# Fitting a nanobody to thymidine kinase

The binder covers a patch of strands, helices and loops on thymidine kinase from Acetobacteraceae. All structures and binding outcomes here are computer predictions, not measurements.

Target: MTGKERRGELVLITGPMFAGKSAALIAQAAAHGPDALVLKPAFDTRDGAAVIASRDRTRVEALAVADWPDAAAGRTVLVIDEVQFMVPPHYAGDIVADIGRAVAAGARVTVGGLDTDYLRRPFDTITRLSACADRHLVLRARCHICEQLAMWTAKKTETGKRLELGDDDLYEARCEEHWTEPAR

Starting nanobody: EVQLVESGGGLVQAGGSLRLFCAASGFDFSDRTMAWLRQAPGKRREWVADIADDGTTNYADSVKDRFTISRDNAKNTVSLQMNSLKPEDTAIYFCARAFPVEVVKGGRSDAGFDYWGQGTQVTVSS

A model of the two together, with the target as the first chain:
């Protein structure tokens, strides 16, 4: 009567850019095989429309979404990357509520995203997920300047956009000592 | 390329002991946290124990005081000594390499590891 069909589990994985979040999510999806449904925001086109890729070029298929997809109904394993992008206008509805309903329906949901933006301001979506996550893992990168552990994303050039697609052409990982505001 | 190769599994009577070994190659072993996870039939893979680069160890409650994780950085090996084995310890045991994570809530998850080996079977008969 009890148990397995009631509540699943929410695992949250955060950290700055270049910390290995996508590699962790790919490993999670691979461990569950075809039972896992992998989602990414449609806004994120950096690796192609239907893929999550790691820096070592490991890849998995992903469904690019701008709302909670019908394909997620009844799934027992979900993996979601770049959740900080899943906000209006790039995502219809409330991704945190959507995840909560999936977990309440018994799914194990592993979610990755940036905890702070390039000015070290928290993303509200991550704060909300952290409050309800069963497990929260924080990854670190290596500081571009000194190779110590880095907790911050730094933007090389100020463009005025909080949510801006880019890679090592626009961003670096920095430790507390070497983090700086973007150049103008 | 990263490789993790487990050995030492087998069949053992309840109350007995086994020692598992994991040989690691293809990365700077001494800088990484290493772990043992296990997967029993019909269950999800669960974390058992880990050992940090500085030797600090952590254990799941179900194995605390019975299992001991250790590492040898000169040989790039991690070991799991399993004593007082119970039938519920029956599982495939995997060696895994952890991301350098700071666990904030709920302990480690199987999602906190970027590589694991093929596993070694441990069967504990009653």

Numbering runs sequentially along each chain, not by an antibody scheme. Each variant is made from the incumbent, the best design so far. Mutations are always in the binder.

## 1. V104R

Val104, in CDR3, touches target His136 and Val138. How would a variant differing only by V104R compare in affinity?

Predicted affinity is comparable, so the incumbent stays. Arg104 keeps both contacts, though it lies near the like-charged target Arg140. The backbone hydrogen bond with His136 survives too, which may explain the tolerance.

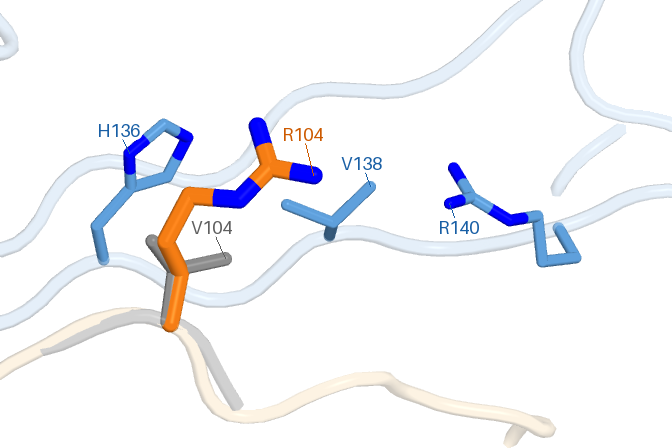
V104R, with the old side chain gray, the new one orange, and target His136, Val138 and Arg140 blue. Here and below, any dashes link polar atoms that lie close in one sampled model; the text follows the consensus of the predictions, so the two can differ.

## 2. G107S/F113A

In CDR3, Gly107 grazes target Arg135 and Leu137, and Phe113 grazes target Ala27. In what direction, if any, would G107S/F113A move binding?

Upward, by prediction, making this the incumbent. Neither new residue makes much contact, but the pose shifts and binder Lys105 and Asp110 settle against target Arg135. The benefit may be indirect, and neither mutation can be credited alone.

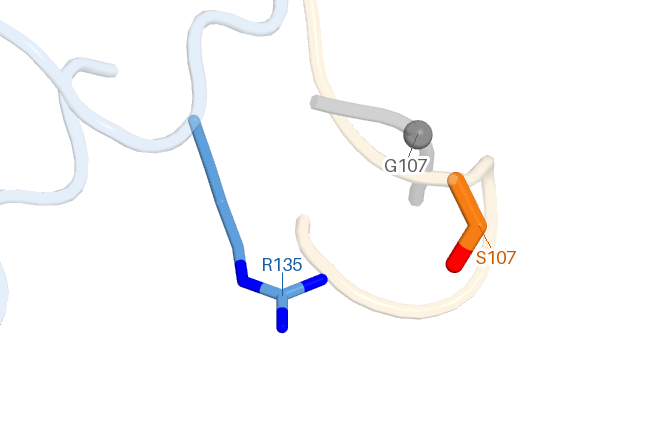
G107S beside target Arg135.

## 3. G106V

Gly106, in CDR3, brushes target Arg135. What does G106V do to binding?

It severely impairs predicted binding, leaving no reliable pose. The loop may need a backbone shape that glycine adopts easily and valine resists.

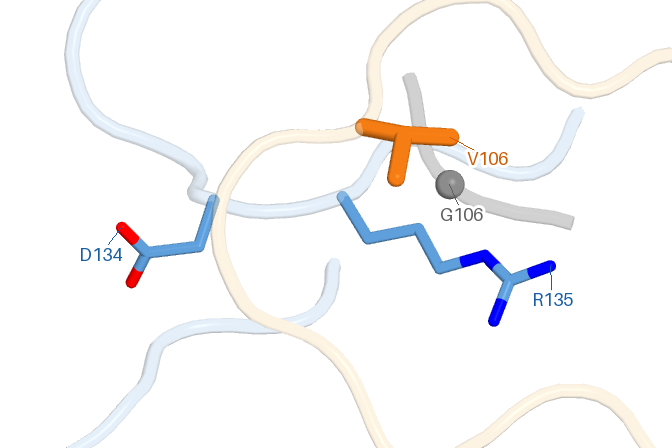
G106V beside target Asp134 and Arg135.

## 4. E102R/V104D

In CDR3, Glu102 pairs its backbone with target Val138 and forms a salt bridge with target Arg140, while Val104 pairs with target His136. Does E102R/V104D leave binding unchanged?

No, predicted binding falls steeply, and the binder's placement becomes uncertain. Repulsion from Arg140 is plausible, but losing the nonpolar valine could also contribute.

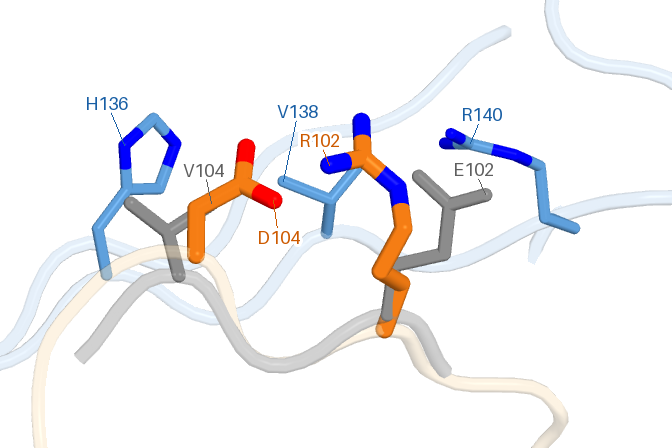
E102R/V104D with target His136, Val138 and Arg140.

## 5. V101A/G106S

Val101, in CDR3, rests on target Leu137, Val138 and Leu139; Gly106 skims target Arg135. How would affinity compare after V101A/G106S?

It is predicted to be far lower, with no dependable pose. Reduced hydrophobic contact, a less flexible loop, or both could be responsible.

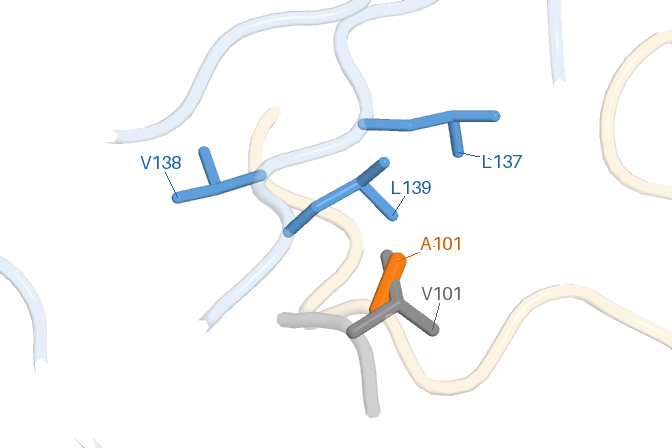
V101A with target Leu137, Val138 and Leu139.

## 6. V101Y

Val101 lies along the target's nonpolar stretch from Leu137 to Leu139. Which way, if any, would V101Y move binding?

Sharply upward in the model, and this variant becomes the incumbent. Tyr101 sits against both leucines, and in the shifted pose binder Arg44 forms a salt bridge with target Glu9. The broad ring probably covers the leucines better than valine does.

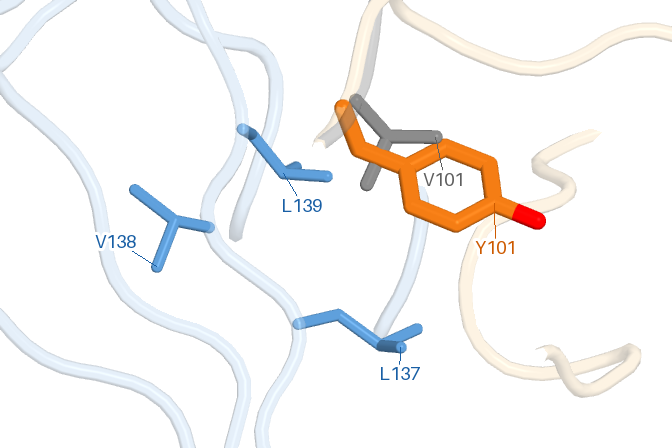
V101Y with target Leu137, Val138 and Leu139.

## 7. D31S/T56S

Asp31, in CDR1, has a backbone hydrogen bond to target Arg142; Thr56, in CDR2, has no lasting contact. What does D31S/T56S do to binding?

It has essentially no predicted effect and is not kept. Ser31 only brushes Arg142, suggesting that the hydrogen bond is dispensable.

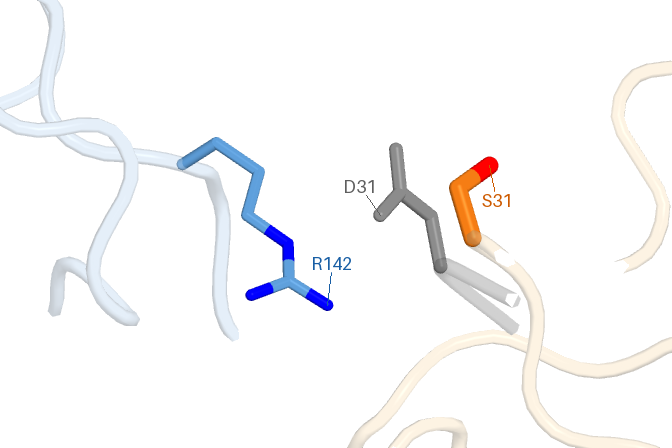
D31S beside target Arg142.

## 8. A113F/D114G

In CDR3, Ala113 grazes target Ala24 and Ala27, and Asp114 rests on target Ala23. Does A113F/D114G leave binding unchanged?

No, computed binding drops greatly. Both new residues merely skim this helix, and binder Asp31 and Asp53 lose their bonds to target Arg142. Restored bulk or added flexibility may unsettle the loop.

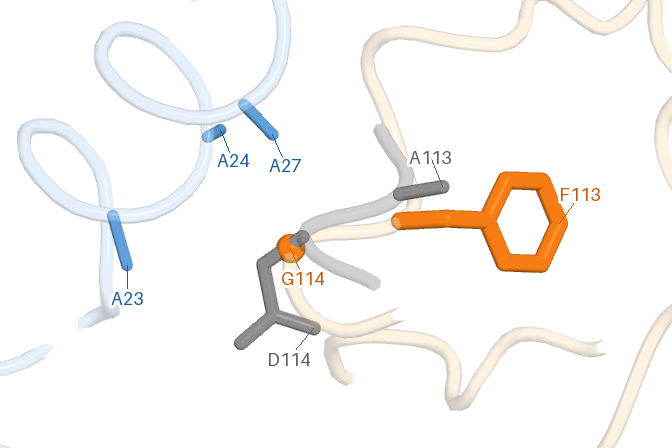
A113F/D114G with target Ala23, Ala24 and Ala27.

## 9. D31N/G112Y

Asp31 bonds to target Arg142, and Gly112, in CDR3, lightly touches target Leu137. How would a D31N/G112Y variant compare in affinity?

Its expected affinity is much lower. Asn31 keeps the bond and Tyr112 meets Leu137, but binder Lys105 and Ser109 lose packing against target Ala133 and Arg135, respectively. The large ring may displace the loop, though its effect is not isolated.

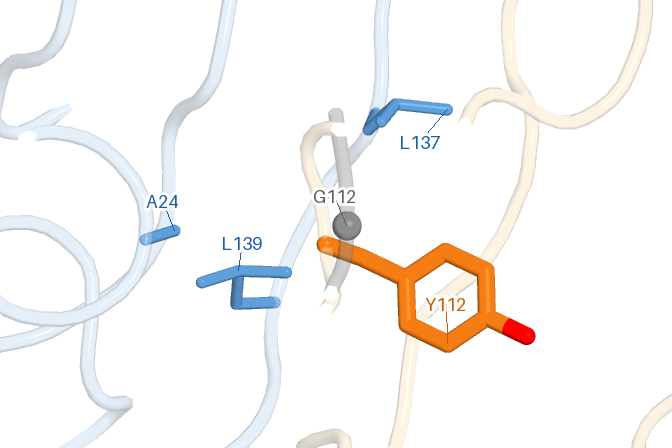
G112Y with target Ala24, Leu137 and Leu139.

## 10. V104I/R108I

Val104 contacts target His136 and Val138; binder Arg108, in CDR3, has a backbone hydrogen bond to target Arg135. Where, if anywhere, would V104I/R108I move binding?

Far downward, by prediction. Ile104 preserves valine's contacts, whereas Ile108 loses the hydrogen bond. That points toward position 108 without proving it responsible.

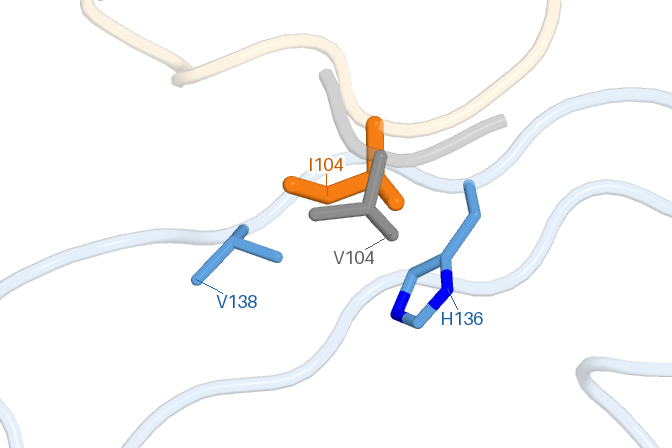
V104I with target His136 and Val138.

## 11. R97Y/A111S

In CDR3, Arg97 brushes target Asp56, and Ala111 skims target Val11, Ile13, Ala24, Gln28 and Leu137. How does R97Y/A111S affect binding?

It badly impairs modelled binding, and no trustworthy pose emerges. Serine may suit that largely nonpolar patch poorly, or tyrosine may disturb the base of the loop.

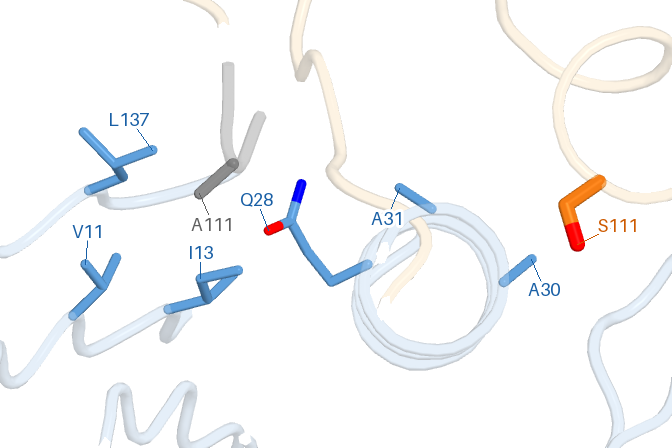
A111S, laid onto the incumbent's pose, with target Val11, Ile13, Gln28, Ala30, Ala31 and Leu137.

## 12. F99L/S107G

Phe99, in CDR3, covers target Ala19, Gly20, Ala23 and Leu139; Ser107 hydrogen-bonds to target Arg135. Does F99L/S107G leave binding unchanged?

Yes, predicted binding is about the same, and the incumbent stays. Leu99 contacts target Gly20, Ala24 and Leu139, while Gly107 keeps a backbone bond to Arg135. Both positions seem to retain their basic roles.

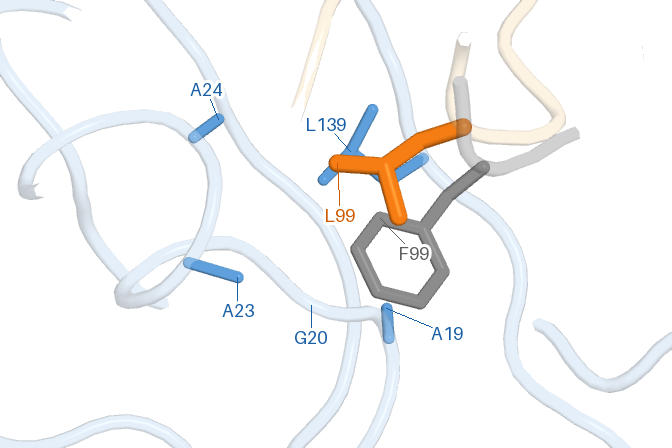
F99L with target Ala19, Gly20, Ala23, Ala24 and Leu139.

## 13. G106N

Gly106 makes only glancing contact with target Asp134 and Arg135. How would affinity compare with G106N as the sole change?

Computed affinity is far lower, with no convincing pose. A polar replacement fares as poorly as valine, suggesting that this turn needs glycine's flexibility or tiny size.

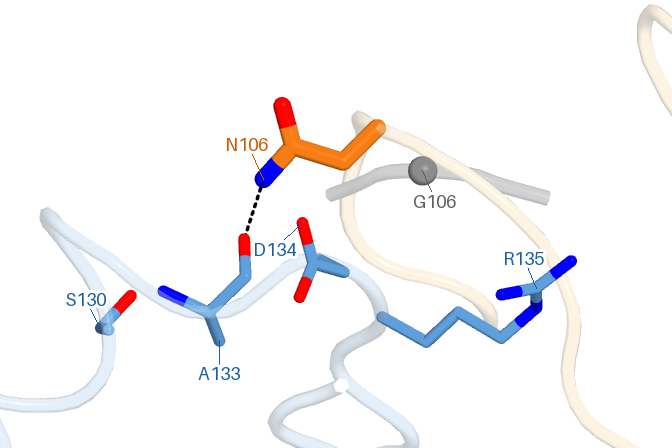
G106N with target Ser130, Ala133, Asp134 and Arg135.

## 14. V104N/A113D

Val104 lies against target His136 and Val138, and Ala113 grazes target Ala24 and Ala27. In what direction, if any, would V104N/A113D move binding?

Steeply downward in the model, with no pose reliable enough to inspect. Both mutations put polar groups near nonpolar surface, where shedding water is probably costly.

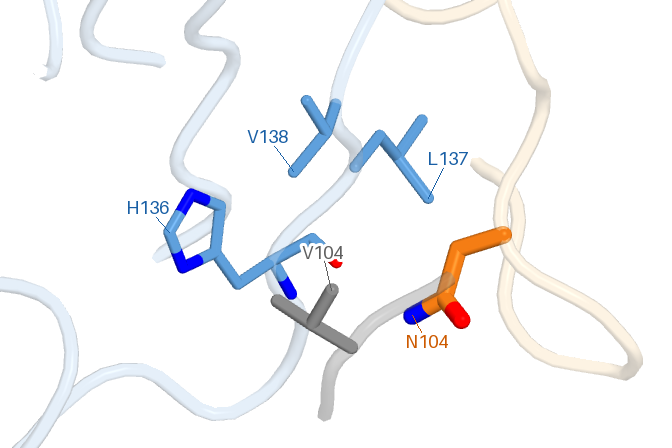
V104N, laid onto the incumbent's pose, with target His136, Leu137 and Val138.

## 15. D53G/Y101W

Asp53, in CDR2, forms a salt bridge with target Arg142; Tyr101 covers target Leu137 and Leu139. What does D53G/Y101W do to binding?

It greatly weakens predicted binding. Trp101 keeps both leucines and reaches target Ala24, but the pose shifts and Gly53 loses contact. The missing bridge, the larger ring, or both may be to blame.

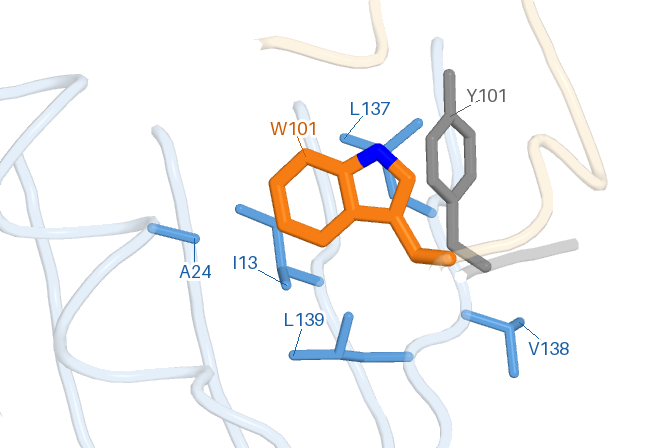
Y101W with target Ile13, Ala24, Leu137, Val138 and Leu139.

## 16. A111V/G112V

Ala111 skims the patch around target Val11, Ile13 and Gln28, and Gly112 brushes target Leu137. Does A111V/G112V leave binding unchanged?

No, predicted binding rises, and this becomes the incumbent. Val111 nestles against those three patch residues, and Val112 against target Leu137 and Leu139. Together, these modest hydrophobic additions appear to fill loosely occupied space.

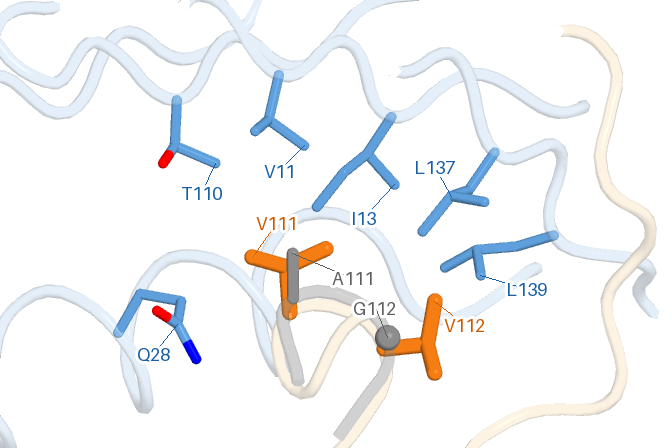
A111V/G112V with target Val11, Ile13, Gln28, Thr110, Leu137 and Leu139.

## 17. A113G

Ala113 lightly touches target Ala24 and Ala27. How would a variant differing only by A113G compare in affinity?

Its predicted affinity is lower. Gly113 still grazes both, but binder Phe99 loses its packing against target Ala23 and Leu139. Alanine may help hold the loop in shape.

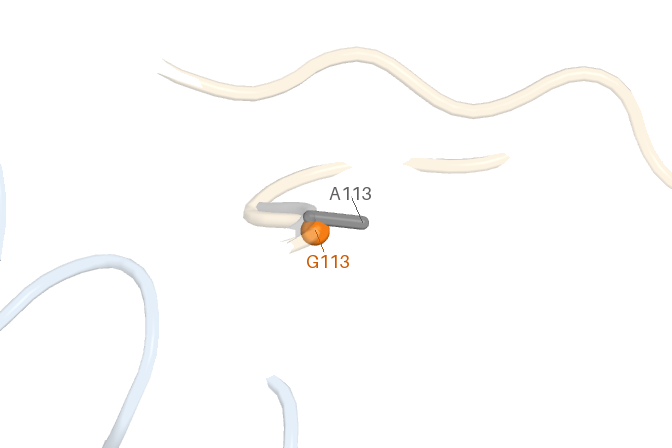
A113G, with no target residue near enough to draw.

## What this target wants

The best design is variant 16, carrying V101Y/G107S/A111V/G112V/F113A. It is predicted to bind far better than the start, through a confidently modelled interface.

Final sequence: EVQLVESGGGLVQAGGSLRLFCAASGFDFSDRTMAWLRQAPGKRREWVADIADDGTTNYADSVKDRFTISRDNAKNTVSLQMNSLKPEDTAIYFCARAFPYEVVKGSRSDVVADYWGQGTQVTVSS

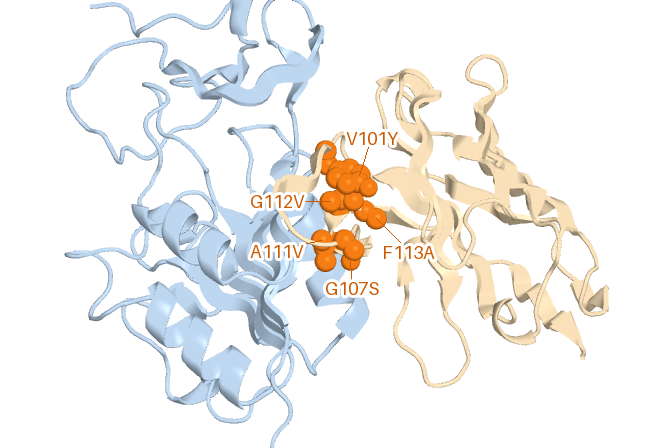
The final complex, with the target pale blue, the binder pale orange and side chains that differ from the start as orange spheres.

The predictions favor a CDR3 that pairs with the target's backbone, using binder Pro100, Glu102, Val104 and Lys105 along target His136, Val138 and Arg140. Around this they favor nonpolar coverage: tyrosine at binder position 101 over target Leu137 and Leu139, the valine pair at binder 111 and 112, and phenylalanine or possibly leucine at 99. The best design also keeps acidic Glu102 and Asp53 opposite target Arg140 and Arg142, though neither salt bridge is tested alone.

Lightly contacting binder residues matter too: the predictions favor glycine at 106 and alanine at 113, and argue against replacing them. Less certainly, because the mutations come in pairs, they disfavor reversing the charge at 102, aspartate or asparagine at 104 (where arginine is tolerated), isoleucine at 108, and large rings at 112 or 113.